The binder covers a patch of the Pectinatus riboflavin biosynthesis protein where a helix near the C-terminus, several strands and their neighbouring loops meet, offering hydrophobic side chains among charged ones. All structures and binding effects described here are computed, not measured.

Target sequence: MLVYSHIVNIAEKYKNNVVVLGTFDGVHIGHQKIIKRAIELAQQIGGKSIVFTFSNHPLEIIAPERAPKRISTNVGKEHDLEALGIDILMNIPFTQKFADISPSNFLKLLKDNLSPKYIVVGPNCTFGYKGEGTPQFLRDMASKYGFIAEIPQAAYMHNKIISSSRVRHAIADGELELANELLGHPFTIAGKVEHGEHRGHQLGVPTANVYVSDKYLLPPDGVYIVTVTLAGKRYEGVANVGDNPTFNIVSRRVEVNILDFNQNIYGEVIQIHFLKKLRDEKKFYSIDELLSQMKNDIKNTKEYFIR

The starting design is a helical minibinder of 72 residues: MKKLSEMNLEEFINYLKDNYPEQMELLDEKEAREVGKEVYKYFKENGYIENEMGWIIIKVLGLVERQAKKRR

Predicted starting complex, target first:
Amino acid sequence: MLVYSHIVNIAEKYKNNVVVLGTFDGVHIGHQKIIKRAIELAQQIGGKSIVFTFSNHPLEIIAPERAPKRISTNVGKEHDLEALGIDILMNIPFTQKFADISPSNFLKLLKDNLSPKYIVVGPNCTFGYKGEGTPQFLRDMASKYGFIAEIPQAAYMHNKIISSSRVRHAIADGELELANELLGHPFTIAGKVEHGEHRGHQLGVPTANVYVSDKYLLPPDGVYIVTVTLAGKRYEGVANVGDNPTFNIVSRRVEVNILDFNQNIYGEVIQIHFLKKLRDEKKFYSIDELLSQMKNDIKNTKEYFIR
Amino acid sequence: MKKLSEMNLEEFINYLKDNYPEQMELLDEKEAREVGKEVYKYFKENGYIENEMGWIIIKVLGLVERQAKKRR
Repeated sequence: MLVYSHIVNIAEKYKNNVVVLGTFDGVHIGHQKIIKRAIELAQQIGGKSIVFTFSNHPLEIIAPERAPKRISTNVGKEHDLEALGIDILMNIPFTQKFADISPSNFLKLLKDNLSPKYIVVGPNCTFGYKGEGTPQFLRDMASKYGFIAEIPQAAYMHNKIISSSRVRHAIADGELELANELLGHPFTIAGKVEHGEHRGHQLGVPTANVYVSDKYLLPPDGVYIVTVTLAGKRYEGVANVGDNPTFNIVSRRVEVNILDFNQNIYGEVIQIHFLKKLRDEKKFYSIDELLSQMKNDIKNTKEYFIR
Repeated sequence: MKKLSEMNLEEFINYLKDNYPEQMELLDEKEAREVGKEVYKYFKENGYIENEMGWIIIKVLGLVERQAKKRR
């Protein structure tokens, strides 16, 4: 997959292109349906499939107070898109200058740089100034710009539309099994492993803590079954979300305990794949109560991965 | 250098005092011994490895610290 962080004129090099537009935050099953249609069309006409997307959420520029938290990182989004088999990714910074482009000028920009034979969008896609570009506008302008507009039907699961909003709601409620079903892959966070707030720094086995930017979505406080990717290897673990180690920090923290693992990974970058919520955060009033719960958490996690 | 799983009780209590002084100093000698004994018994009964033991120690000492700070 070729990746560009800005619009590149590829119209002379690549012909019969199929362009699919969207924010694709999370690359959920509904997004995958739209993108797979674009890949299918590109194969049928001997051309290239092109995903045109933004590296930030457009609302972060247009209306920051209404901007949703992101489901996936740019790296995670690129990995998910590559796994679908697209040829070209244009992952463009959304700026105020870009927000001011008329729908007609946006289509001209696509024509001049990408030479699309097809443009594929979801039924709720908007583009151009004030979102005035709609799927209907795309259809109306298709012959003028020499492409065919395709608007695949929305994907449904459990009799509801699959949407980024529905995924965000599931994650925010701790419904990770539903969220992962809607996504078609585990909800994932990534970050650098840092020390915890406790002074056990001379252990050979430090607790892995990952601090997550408030731009990204995190499930509610609680204990979760996870897998961890470190240097391309997969490990099984337990994660604790939302422990605040200092009085004045509003930072989001994930504390990960990798099972059957005895390496110092301080300073490494890991991915944490959330599979299931084990329980809510709980206050303990005795050591015996705490130890009993941790025994159950470890046991239930090990049993989950056996089955 | 010595694995947590290979320590006797006295070695384990000294380990906690040496590596977690801020939490353990909140406890008198009797309290520190009781905490150490309870955690040590738990480790011996469950056969955890070093990473799991370290995670458990941090959680227990966090609880001890919060309870000690609530005492007036």

Each candidate makes one substitution in the working design, the best so far, and is compared with it.

## Candidate 1: W55L

W55L underperforms in silico. From the binder's fourth helix, W55 lies against target V238, N257, M294 and I298, spanning strands and helix. Leucine is probably too small to bridge them, though the variant has no reliable pose to inspect.

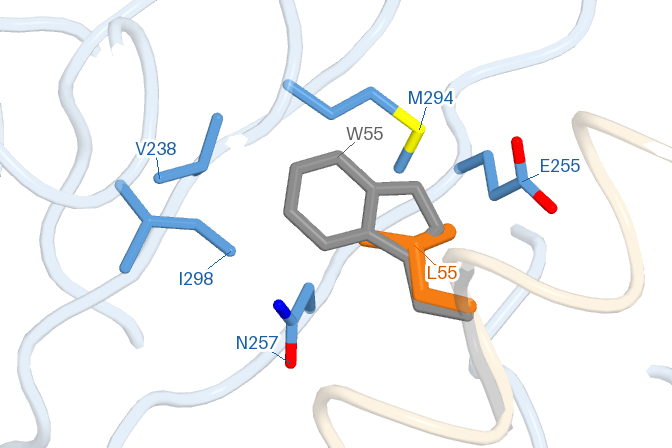
W55L beside target V238, N257, M294 and I298, with the old side chain gray, the new one orange and target residues blue. Throughout, dashed lines are the polar contacts of just the one model drawn; a bond that most other predictions lack is treated as absent in the text.

## Candidate 2: E38K

E38K brings a predicted gain and enters the working design. In the third helix, E38 rests on target I287 and hydrogen-bonds to the backbone of D288, putting two negative charges close together. Lysine keeps the I287 contact and forms a salt bridge with D288, plausibly turning repulsion into attraction.

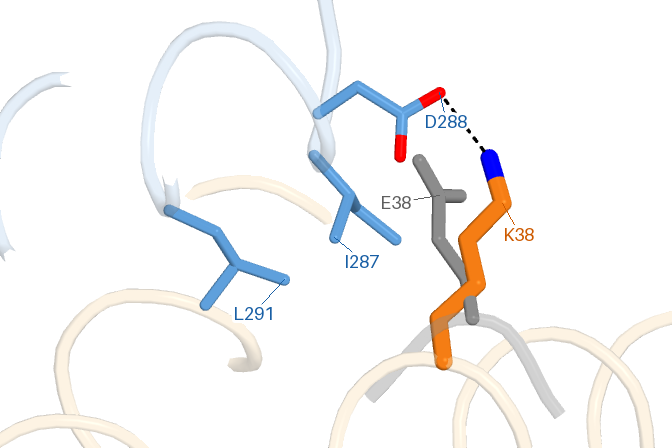
E38K with target I287, D288 and L291.

## Candidate 3: Q23S

Q23S leaves predicted binding about the same and is not kept. This second-helix glutamine only grazes target H198, so apparently little is lost when the shorter serine makes no lasting contact.

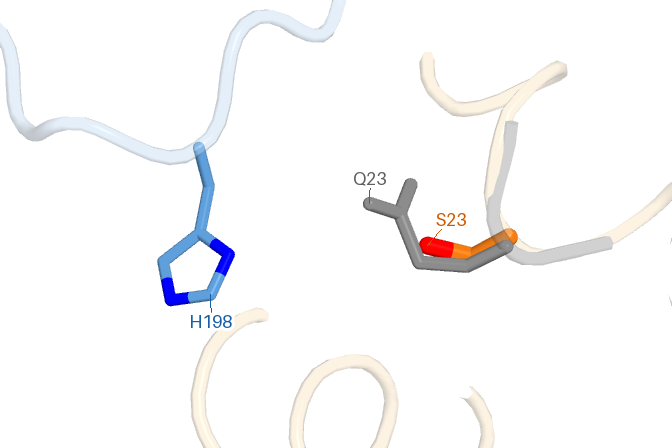
Q23S near target H198.

## Candidate 4: I58V

The calculation is indifferent to I58V, so isoleucine stays. In the fourth helix it sits against target T207. Valine, also branched and hydrophobic, preserves that contact and adds H198 without evident benefit.

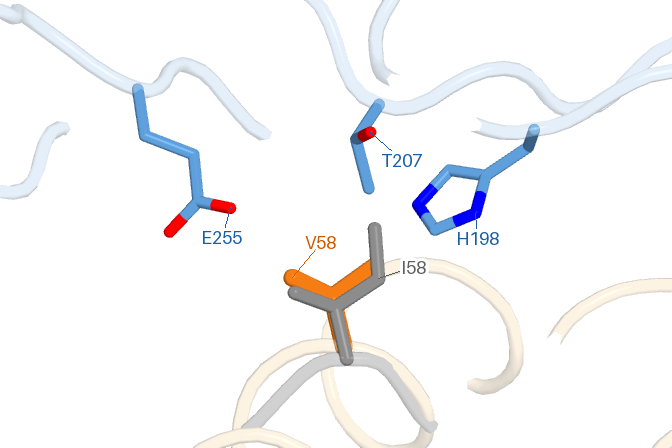
I58V among target H198, T207 and E255.

## Candidate 5: E50R

E50R is expected to be a much weaker binder. E50, early in the fourth helix, merely brushes target V205, and the arginine variant cannot be placed with confidence. The contacts do not explain so large a loss, although the charge reversal may contribute.

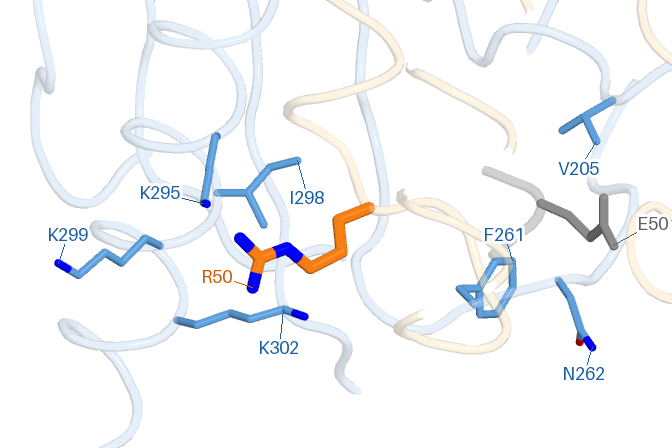
E50R laid onto the earlier pose, with target V205, F261, K295, K299 and K302.

## Candidate 6: N19E

N19E is neutral in silico and is set aside. The first-helix asparagine scarcely reaches target H201 and L203, whereas glutamate leans on Q202 and hydrogen-bonds to its backbone. The new bond may only repay the cost of shedding water.

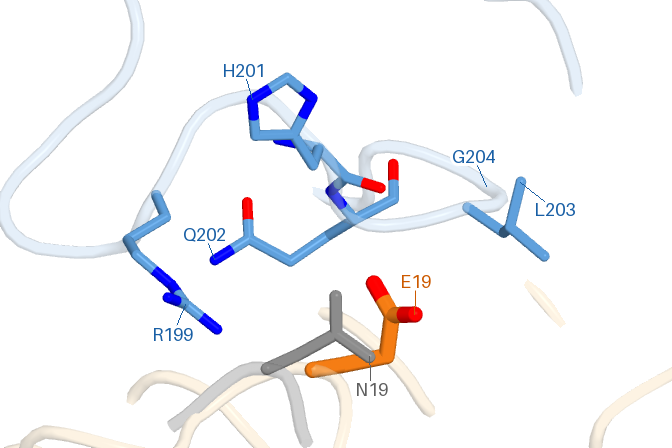
N19E beside target H201, Q202 and L203.

## Candidate 7: L4V

With L4V, the prediction hardly moves, and leucine remains. Neither side chain makes a persistent target contact from this loop near the binder's N-terminus.

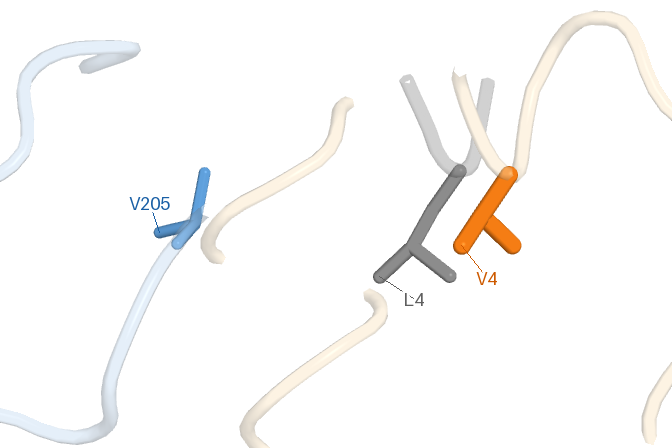
L4V with target V205.

## Candidate 8: V64T

V64T is strongly disfavored by the calculation. V64 has only a glancing contact with target I287, and no dependable pose emerges for the variant. Threonine is similar in size but polar, so it may disturb how the fourth helix packs within the binder.

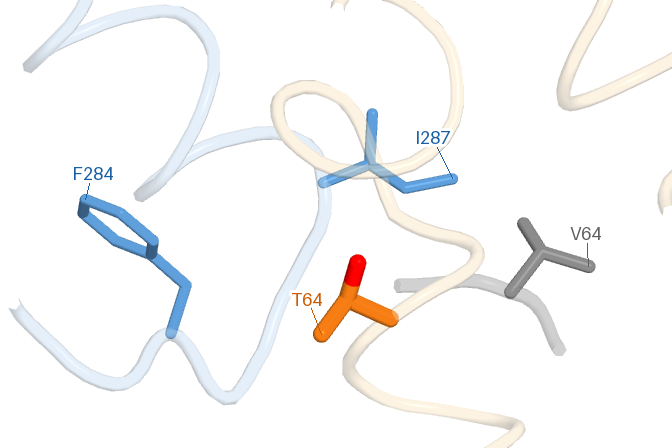
V64T laid onto the earlier pose, near target F284 and I287.

## Candidate 9: K38G

K38G gives a predicted loss, so lysine stays. Glycine gives up the salt bridge to target D288 and the packing against I287, leaving a faint touch on L291. Those losses probably account for the result, and glycine may also loosen the helix.

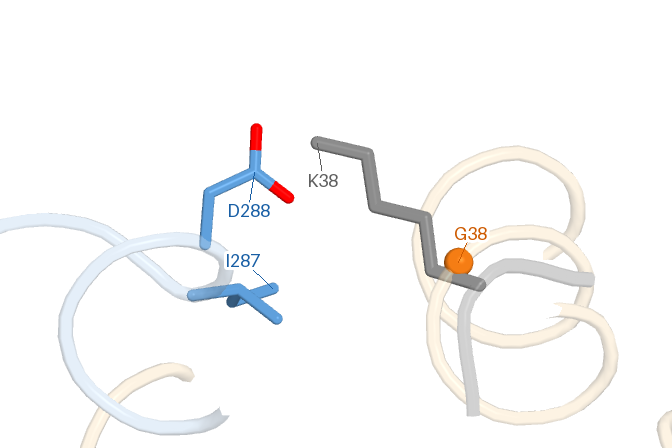
K38G opposite target I287 and D288.

## Candidate 10: L63W

L63W performs on a par with the working design in silico and is not adopted. The fourth-helix leucine nestles among target F284, S286, I287 and L290. Tryptophan adds contact with Y285 and a hydrogen bond to the F284 backbone, but binder Q67 loses its bond to the Y285 backbone, so the changes may cancel.

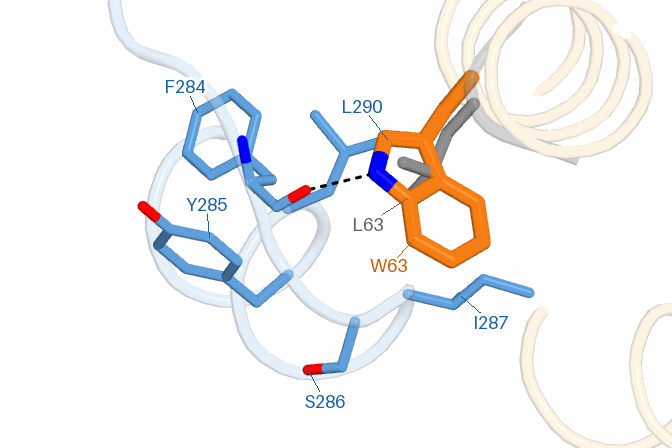
L63W among target F284, Y285, S286, I287 and L290.

## Candidate 11: I49T

I49T outperforms the working design in silico and is carried forward. Both residues only skim target D260 from the loop before the fourth helix. Elsewhere, binder W55 gains contact with target T207, binder I58 meets P206, and binder N51 hydrogen-bonds to the I258 backbone. Threonine may help the helix settle, although that last bond also appears in several neutral candidates.

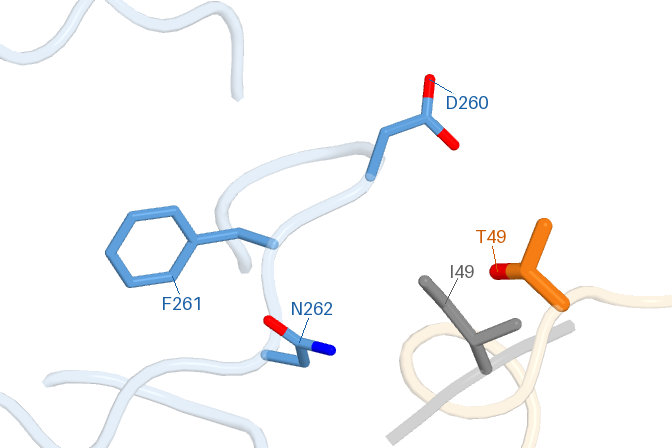
I49T near target D260, F261 and N262.

## Candidate 12: K17R

K17R makes no appreciable predicted difference and is dropped. It preserves the positive charge at a first-helix position where neither residue steadily engages the target.

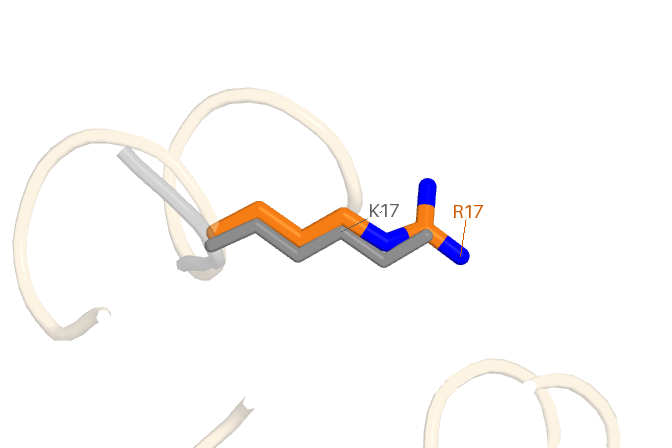
K17R, with no target residue close enough to draw.

## Candidate 13: N51P

The calculation disfavors N51P. Near the start of the fourth helix, proline trades asparagine's hydrogen bond to the target I258 backbone for packing against D260 and F261, while binder W55 loses contact with target T207. The new packing seems insufficient to compensate.

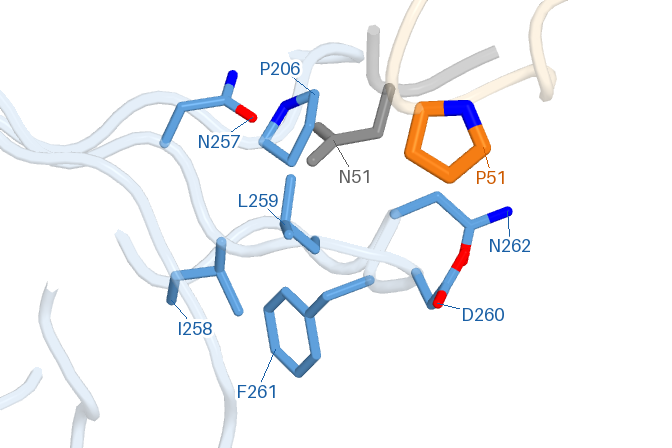
N51P beside target N257, I258, D260 and F261.

## Candidate 14: Y20Q

Y20Q produces a large predicted loss. From a binder loop, tyrosine lies against target R199 and G200. Its flat ring probably covers that stretch in a way flexible glutamine cannot, but the variant's pose is too uncertain to confirm this.

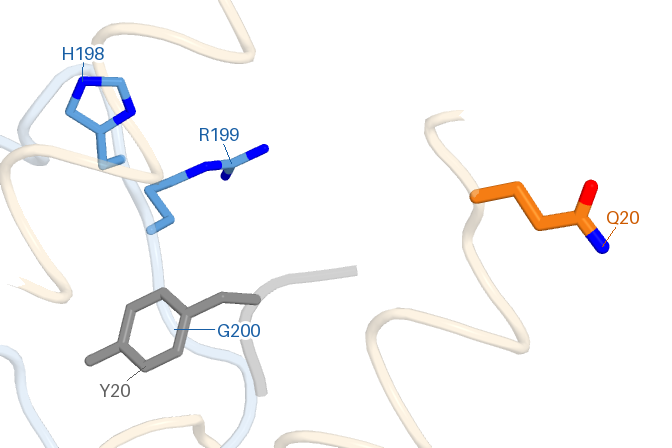
Y20Q laid onto the earlier pose, with target H198, R199 and G200.

## Candidate 15: Y42H

Y42H is expected to be a stronger binder and becomes the working design. The third-helix tyrosine contacts target L291 and hydrogen-bonds to the backbones of L291 and K295. Histidine loses those bonds but rests against both residues, and binder E65 gains contact with target H198. The smaller ring may let the binder seat more comfortably.

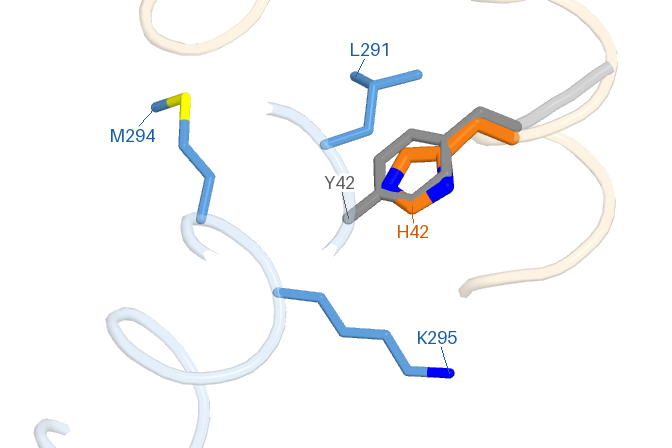
Y42H against target L291, M294 and K295.

## The resulting design

The best design overall is candidate 15, which combines E38K, I49T and Y42H and far outperforms the start in silico, with a confidently predicted interface.

Final sequence: MKKLSEMNLEEFINYLKDNYPEQMELLDEKEAREVGKKVYKHFKENGYTENEMGWIIIKVLGLVERQAKKRR

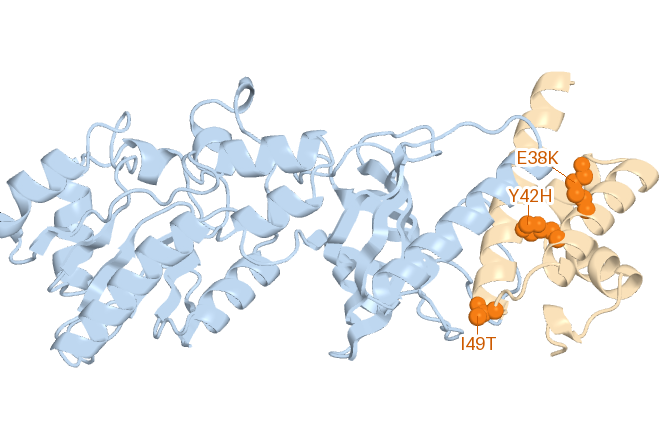
The final complex, with the target pale blue, the binder pale orange and side chains that differ from the start as orange spheres.

## What this target wants

The predictions favor a hydrophobic centre on the binder's fourth helix. A large aromatic at position 55 spans target V238, M294 and I298, while binder I56, V60 and L63 cover the target helix from I287 to I298. Position 63 also tolerates tryptophan, and position 58 valine.

Around this centre, they favor a positive charge at 38 facing target D288, histidine over tyrosine at 42, threonine over isoleucine at 49, a hydrogen-bonding asparagine at 51, and an aromatic ring at 20 against target R199 and G200. Modelled salt bridges also join binder E52 and K59 to target K302 and E255, respectively, though no candidate tests them.

The changes to avoid, on these predictions, are leucine at 55, glutamate or glycine at 38, proline at 51 and especially glutamine at 20, arginine at 50 and threonine at 64. The last two show that a residue with little target contact is not necessarily free to change.